Our starting design is a nanobody of 125 residues, and its target is the plasmid stabilization system protein ParE from Rhodopseudomonas.

Target sequence: MKLRFTIRAAAELDEVLSSIERQSPQGAQHIKQRLFAVIALLRQYPQAGRLTNKAGLRRVVAYPYPYQIYYRAGDAEIVIHGVRHSARRPLSRPK

Starting design: QVQLVESGGGSVQAGGSLRLSCVASGDTKKIKITGWFRQAPGKEREGVAALFTRIYSQYYADSVKGRFTVSLDNAKNTVYLQMNSLKPEDTALYYCAASREGTTGLFSEKGWAYWGQGTQVTVSA

Structure prediction before any mutation:
């Protein structure tokens, strides 16, 4: 299953990682690794994320980090539509 | 300051292939986006391909999807454009470009800070 980022999602992810890197290059690397590990699981389990109020758009939290990944799953590809910081720390266990 | 130098342009028959190279020098660590633009005579410069360097996400104009591939060799500070199945309408001056800022208008020349001199690609029928 192919993975693609929308241009907006790529820009959002890059800004998230750049912001963290200014404070902690090692922290940015760990968060990048976790985000891509979660995305790799979505390629195997494309319906693992919770449906949002937008048609077909799903959301998953990249525990233990406070980042949400928004995506759509098609027949042949996963499209990442956004990567956003949670307003609060993520719940200890996503629903 | 970043300097970009293109090479690899030339003349080729329709259906042929060319590989463009763009060597970057200077303070390249802050480059977030790199890519390729082209300008045919009498037209505005238009984006062809772009790449976010940190996450290695590639984007293409619709007119070149499936035919062109942008890639990056970090060890050589070199961005490539592999152009396959070339058509006469691909004839243009091709520019390498780079930006330190993220942008959602990847295929508009606005927001790109650094430009090469251009390399000519000519595709004959």
């Amino acid at each position: 299953m192919k993975l693609r980022f929308t241009i907006r999602a790529a820009a959002e992810l890059d800004e998230v990682l750049s912001s963290i890197e200014r404070q902690s290059p090692q922290g940015a690397q760990h968060i990048k690794q976790r985000l891509f590990a979660v995305i790799a699981l979505l390629r195997q389990y494309p319906q693992a994320g919770r449906l949002t109020n937008k048609a077909g758009l799903r959301r998953v939290v990249a525990y233990p980090y406070p980042y949400q990944i928004y995506y759509r799953a098609g027949d042949a590809e996963i499209v990442i539509h956004g990567v956003r910081h949670s307003a609060r720390r993520p719940l200890s266990r996503p629903k | 300051q970043v300097q970009l130098v293109e090479s690899g342009g030339g003349s080729v028959q329709a259906g042929g292939s060319l590989r463009l190279s763009c060597v970057a020098s200077g303070d390249t660590k802050k480059i977030k986006i790199t890519g390729w633009f082209r300008q045919a005579p009498g037209k505005e410069r238009e984006g062809v391909a772009a790449l976010f360097t940190r996450i290695y996400s590639q984007y293409y104009a619709d007119s070149v999807k499936g035919r062109f591939t942008v890639s990056l060799d970090n060890a050589k500070n070199t961005v490539y454009l592999q152009m396959n199945s070339l058509k006469p309408e691909d004839t243009a001056l091709y520019y390498c470009a780079a930006s330190r800022e993220g942008t959602t208008g990847l295929f508009s020349e606005k927001g790109w800070a650094y430009w090469g001199q251009g390399t000519q690609v000519t595709v004959s029928a």

Residues are numbered sequentially along each chain, with no antibody numbering scheme. All structures and outcomes here are computed predictions for the interface, not measurements.

The nanobody sits mainly along a helix near the target's N-terminus. From CDR2, Tyr59 hydrogen bonds to the backbone of target Phe5 and Thr6, Phe52 and Ile55 gather around target Ala10, and Arg54 pairs with target Asp14 and Glu21. Lys32 in CDR1 meets target Asp14 and Glu15, while Thr104 and Leu106 in CDR3 rest on target Ile7. Each mutant is built on the best design so far, our baseline, and compared with it.

## Lysine at 54

We begin with p.Arg54Lys, which ranks worse. The binder's arginine forms salt bridges with target Asp14 and Glu21, lies against Leu17 and Ser18, and hydrogen bonds to Ser18 and, through a backbone interaction, to the target's Lys32. Lysine keeps only Leu17 and Glu21. The charge is unchanged, so the arginine's broad guanidinium group probably matters for reaching several partners at once.

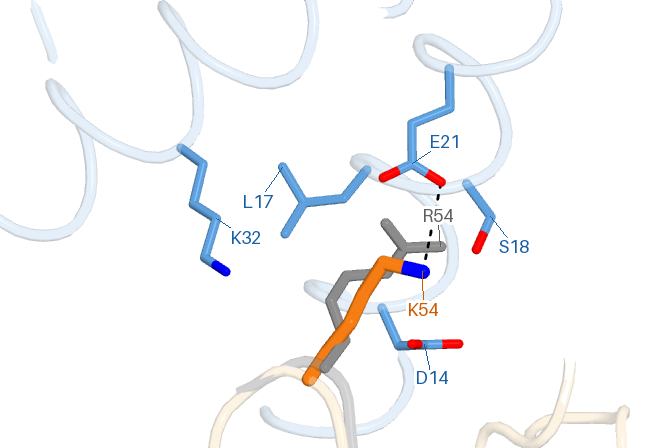
p.Arg54Lys beside target Asp14, Leu17 and Glu21, with the old side chain gray, the new one orange and target residues blue. The close-ups each come from a single predicted structure, whose polar contacts are dashed; the text goes by what most predictions agree on, which may be fewer bonds.

## Glycine at 54

With p.Arg54Gly, the design is expected to be a far weaker binder. The side chain that spans target Asp14 and Glu21 is gone, and the nanobody can no longer be placed with confidence, so we have no new contacts to read.

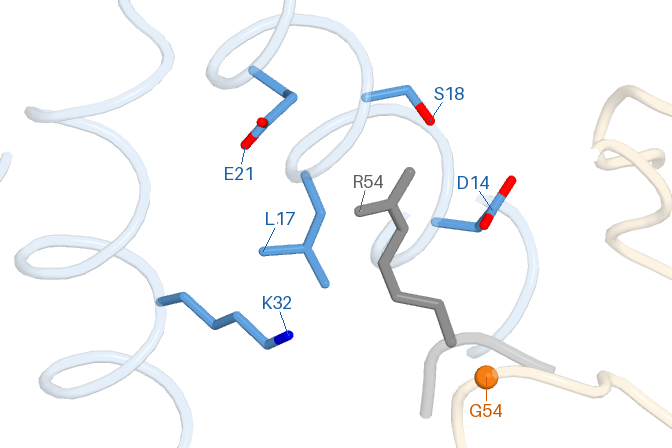
p.Arg54Gly with target Asp14, Leu17, Ser18 and Glu21.

## Valine at 54

For p.Arg54Val, the predicted effect is strongly negative, again without a reliable docking position. A short hydrophobic side chain apparently cannot replace arginine's reach and charge on this acidic stretch.

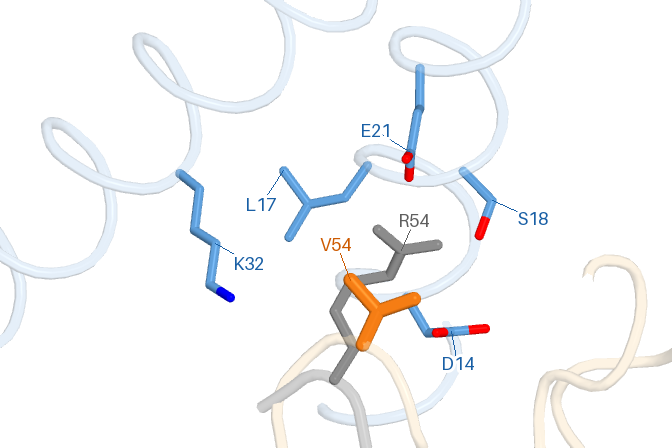
p.Arg54Val with target Asp14, Leu17, Ser18 and Glu21.

## Isoleucine at 57

Still in CDR2, p.Ser57Ile ranks better. Serine only grazes target Phe5 and Ala10, whereas isoleucine settles against Phe5, a natural partner for a nonpolar side chain. That seems to outweigh the loss of Arg54's hydrogen bond to target Ser18 and of Thr104's contact with target Ile7. This mutant becomes the baseline.

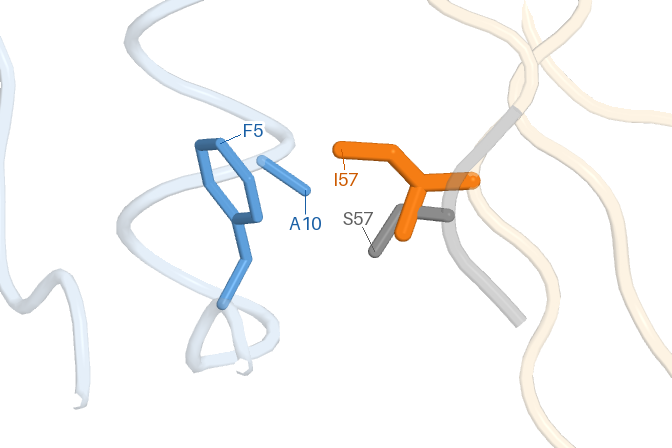
p.Ser57Ile with target Phe5 and Ala10.

## Valine at 106

Over in CDR3, p.Leu106Val is predicted to weaken binding. Both residues touch target Ile7, so the contacts alone don't explain it; the shorter valine may cover it less well.

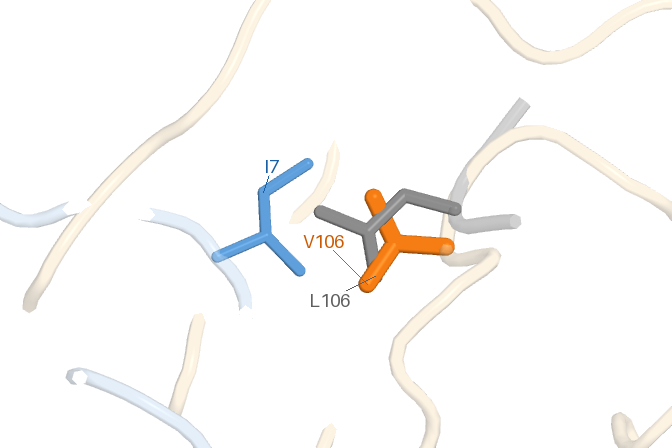
p.Leu106Val with target Ile7.

## Positions 52 and 59

The pair p.Phe52Tyr + p.Tyr59Asn ranks worse. Tyrosine at 52 keeps the contacts with target Ala10, Ala11 and Asp14. Asparagine at 59 retains target Ile7 and the Phe5 backbone hydrogen bond, but gives up Thr6 and Ala10. Neighbors shift too, and binder Lys65 ends up near the like-charged target Arg4. Position 59 is the likelier culprit, though we can't separate the mutations.

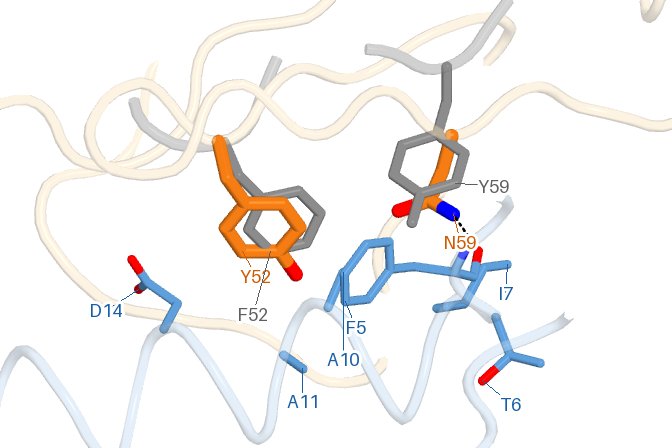
p.Phe52Tyr + p.Tyr59Asn with target Phe5, Thr6, Ile7, Ala10, Ala11 and Asp14.

## Phenylalanine at 106

For p.Leu106Phe, the predicted effect is negative. The ring meets target Ile7, just as leucine does, and finds no new partner. With smaller and larger residues both falling behind, this spot may prefer a medium-sized one.

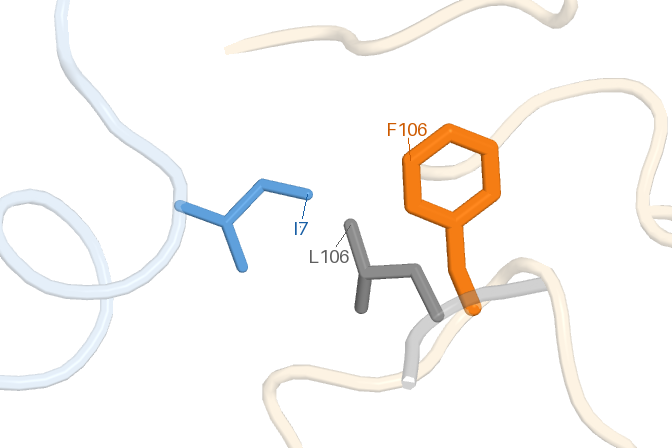
p.Leu106Phe with target Ile7.

## Histidine at 32

In CDR1, p.Lys32His ranks about the same. The binder trades salt bridges with target Asp14 and Glu15 for a hydrogen bond to Asp14, which suggests that a full positive charge is dispensable here. The baseline keeps its lysine.

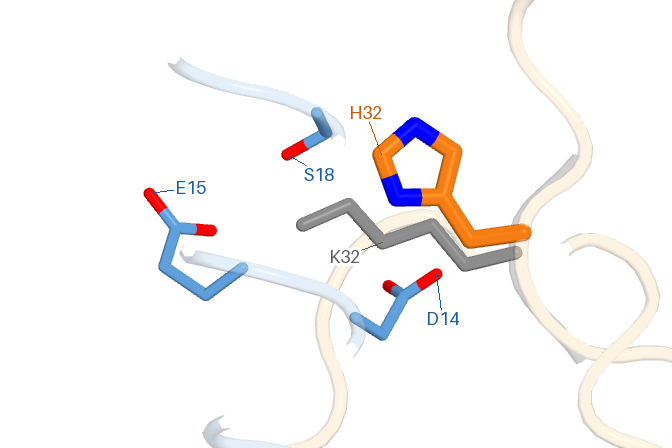
p.Lys32His with target Asp14, Glu15 and Ser18.

## Isoleucine at 54

Next, p.Arg54Ile is predicted to weaken binding greatly, and the complex has no dependable arrangement. Isoleucine might suit target Leu17, but it offers nothing to Asp14 or Glu21.

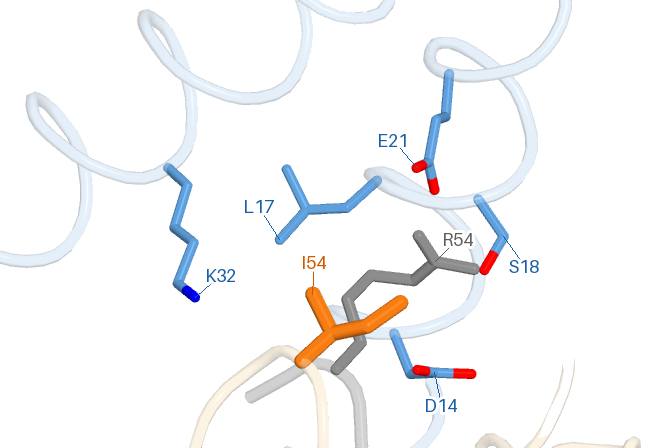
p.Arg54Ile with target Asp14, Leu17, Ser18 and Glu21.

## Valine at 54, alongside Ile57

On the present baseline, p.Arg54Val ranks far worse, and the nanobody's placement is again uncertain. The added contact between Ile57 and target Phe5 evidently cannot make up for the arginine's network.

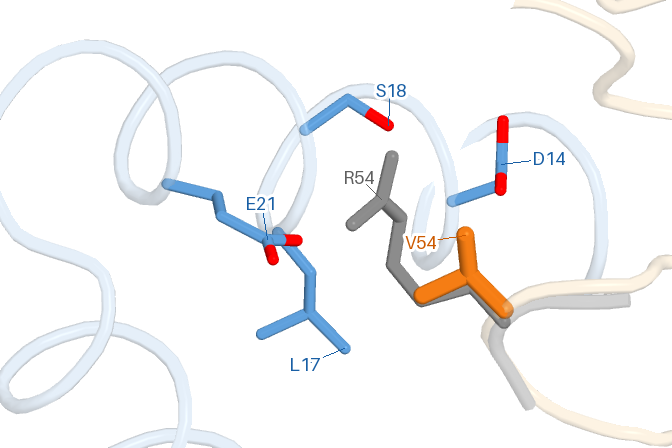
p.Arg54Val with target Asp14, Leu17, Ser18 and Glu21.

## Leucine at 59

The p.Tyr59Leu mutant is expected to be a much weaker binder. Leucine still lies on target Ile7 and Ala10, but loses Thr6 and cannot make tyrosine's hydrogen bonds to the Phe5 and Thr6 backbone. Contacts gained by binder Arg54, Ile55 and Phe107 don't compensate, so hydrophobic contact alone seems insufficient at 59.

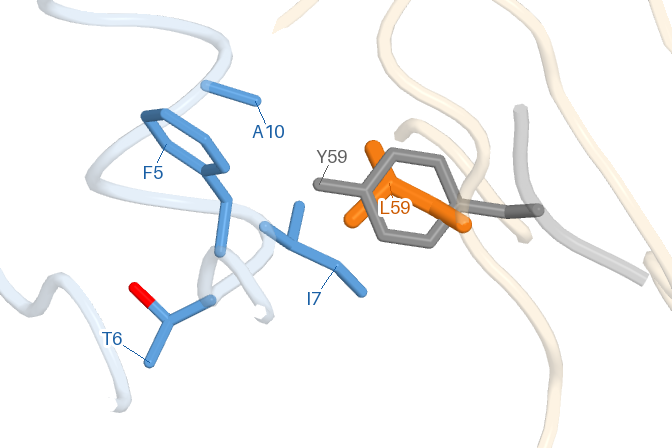
p.Tyr59Leu with target Phe5, Thr6, Ile7 and Ala10.

## Positions 102 and 111

In CDR3, p.Gly102Ser + p.Gly111Ala is predicted to strengthen binding. Neither glycine has a consistent target contact. Serine now rests against target Asp14 and hydrogen bonds to it, and binder Thr104 picks up target Ile7 and Arg8. Ala111 has no steady partner, although replacing glycines may stiffen the loop. We can't divide the credit, and both mutations enter the baseline.

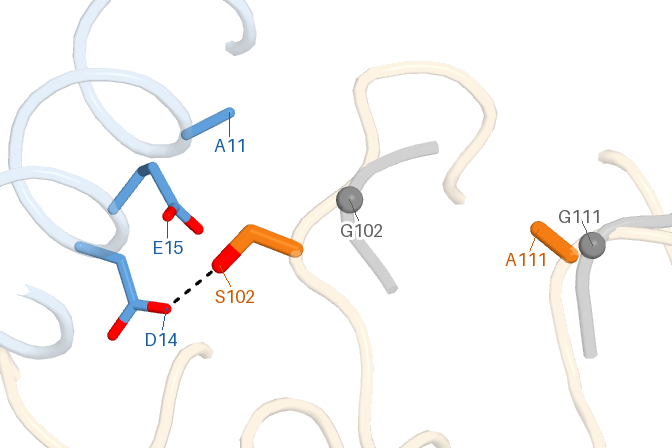
p.Gly102Ser + p.Gly111Ala with target Ala11, Asp14 and Glu15.

## Isoleucine at 106

With p.Leu106Ile, the predicted effect is neutral. Isoleucine matches leucine in size and keeps the contact with target Ile7, consistent with a preference for medium bulk. Leucine stays.

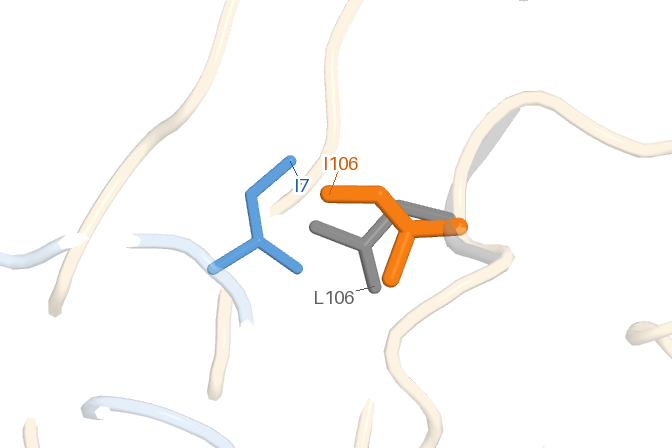
p.Leu106Ile with target Ile7.

## Histidine at 32, alongside Ser102

We return to p.Lys32His, and this time it ranks better. In the current baseline, the binder's lysine no longer pairs with target Asp14: it engages Glu15 and Ser18 and sits near the positive Arg22. Histidine lies against Asp14, hydrogen bonds to it and presumably relieves that repulsion. So a mutation's value can depend on its surroundings. We carry this one forward.

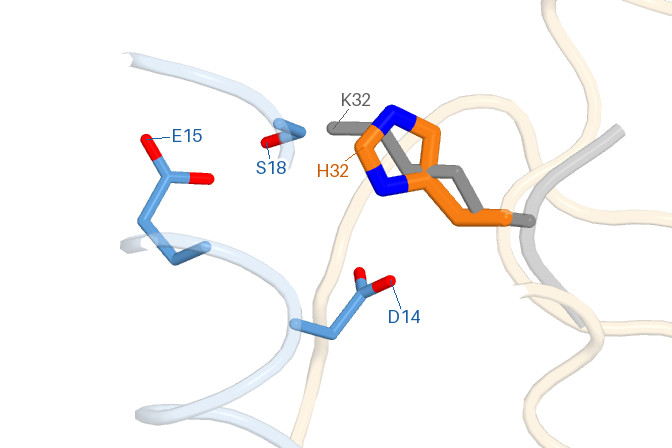
p.Lys32His with target Asp14, Glu15 and Ser18.

## Proline at 59

Then comes p.Tyr59Pro, with a strongly negative predicted effect. Like leucine, proline touches target Ile7 and Ala10 but makes no hydrogen bond to Phe5 or Thr6. Other contacts rearrange, with binder His32 losing its bond to target Asp14 and Arg54 leaving target Leu17. Tyrosine may help hold the whole interface in register.

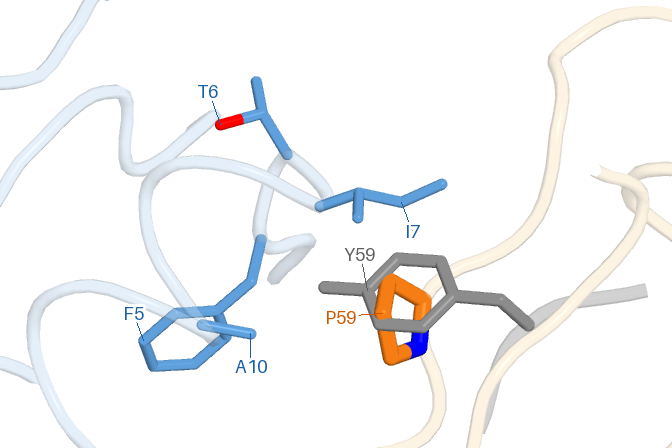
p.Tyr59Pro with target Phe5, Thr6, Ile7 and Ala10.

## Leucine at 55

The mutant p.Ile55Leu ranks worse. Leucine keeps isoleucine's contacts with target Ala10, Leu13 and Phe36 and adds Asp14, while binder Arg54 gains a hydrogen bond to the Asp14 backbone. These contacts don't account for the decline; perhaps isoleucine's branching fits this hydrophobic patch more closely.

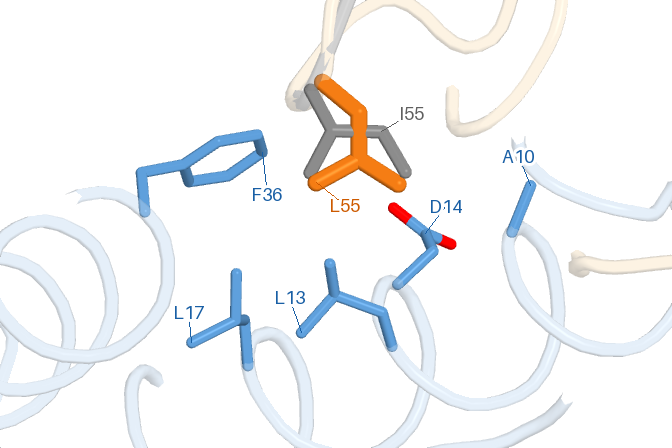
p.Ile55Leu with target Ala10, Leu13, Asp14 and Phe36.

## Positions 58 and 106

Together, p.Gln58Pro + p.Leu106Ile leave predicted binding essentially unchanged. Neither residue at 58 engages the target consistently, and isoleucine at 106 again takes leucine's place on target Ile7. The baseline stays as it is.

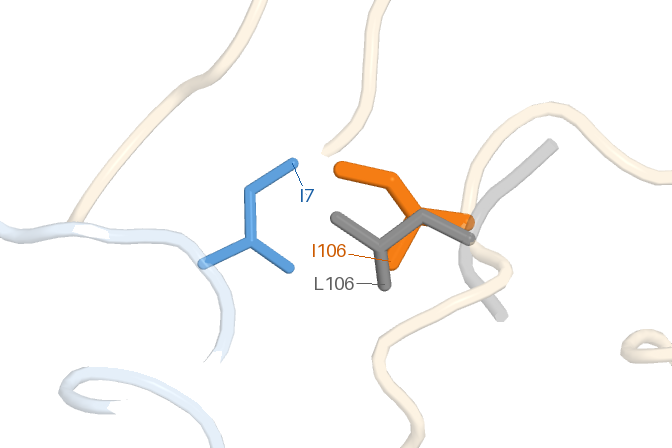
p.Leu106Ile with target Ile7.

## Positions 57 and 59

The combination p.Ile57Tyr + p.Tyr59Leu ranks far worse. Tyrosine at 57 keeps the contact with target Phe5, adds Arg4 and hydrogen bonds to the Phe5 backbone. Leucine at 59, however, loses the original tyrosine's hydrogen bonds and only brushes target Ile7. Since p.Tyr59Leu alone also costs heavily, it is the probable cause, and the new tyrosine fails to rescue it.

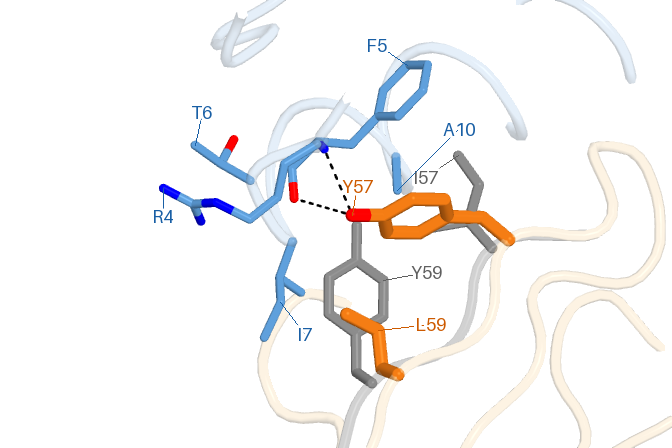
p.Ile57Tyr + p.Tyr59Leu with target Arg4, Phe5, Thr6, Ile7 and Ala10.

That leaves p.Lys32His + p.Ser57Ile + p.Gly102Ser + p.Gly111Ala as our best design. It ranks far better than the start, and its interface is predicted with confidence.

Final design: QVQLVESGGGSVQAGGSLRLSCVASGDTKKIHITGWFRQAPGKEREGVAALFTRIYIQYYADSVKGRFTVSLDNAKNTVYLQMNSLKPEDTALYYCAASRESTTGLFSEKAWAYWGQGTQVTVSA

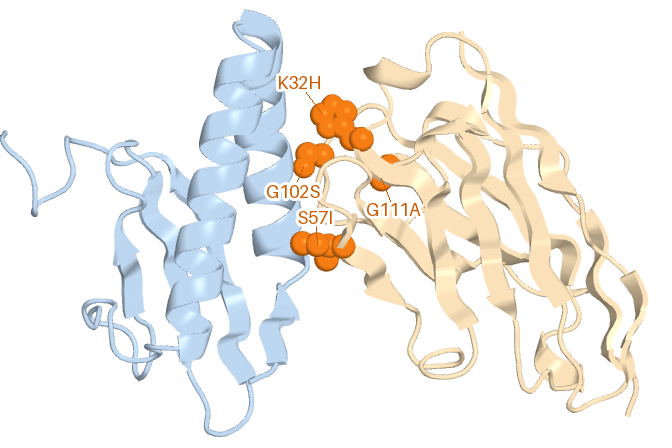
The whole final complex, with the target pale blue, the binder pale orange and side chains that differ from the start as orange spheres.

So what does this target want? Above all, the predictions favor keeping the binder's Arg54, which spans target Asp14 and Glu21, and its Tyr59, which combines backbone hydrogen bonds to target Phe5 and Thr6 with packing on Ile7 and Ala10.

Around these anchors they favor hydrophobic side chains of the appropriate shape: isoleucine at 55 against target Ala10, Leu13 and Phe36, isoleucine at 57 against Phe5, and leucine or isoleucine at 106 against Ile7. Binder Phe52 and Thr104 complete this surface, though neither is tested alone. Near target Asp14, they favor hydrogen-bonding residues: serine at 102, introduced together with Ala111, and in that setting histidine at 32.

They argue against glycine, valine, isoleucine or even lysine at 54, nonpolar replacements at 59, leucine at 55, and valine or phenylalanine at 106. A positive charge that drifts toward target Arg22 also looks best avoided.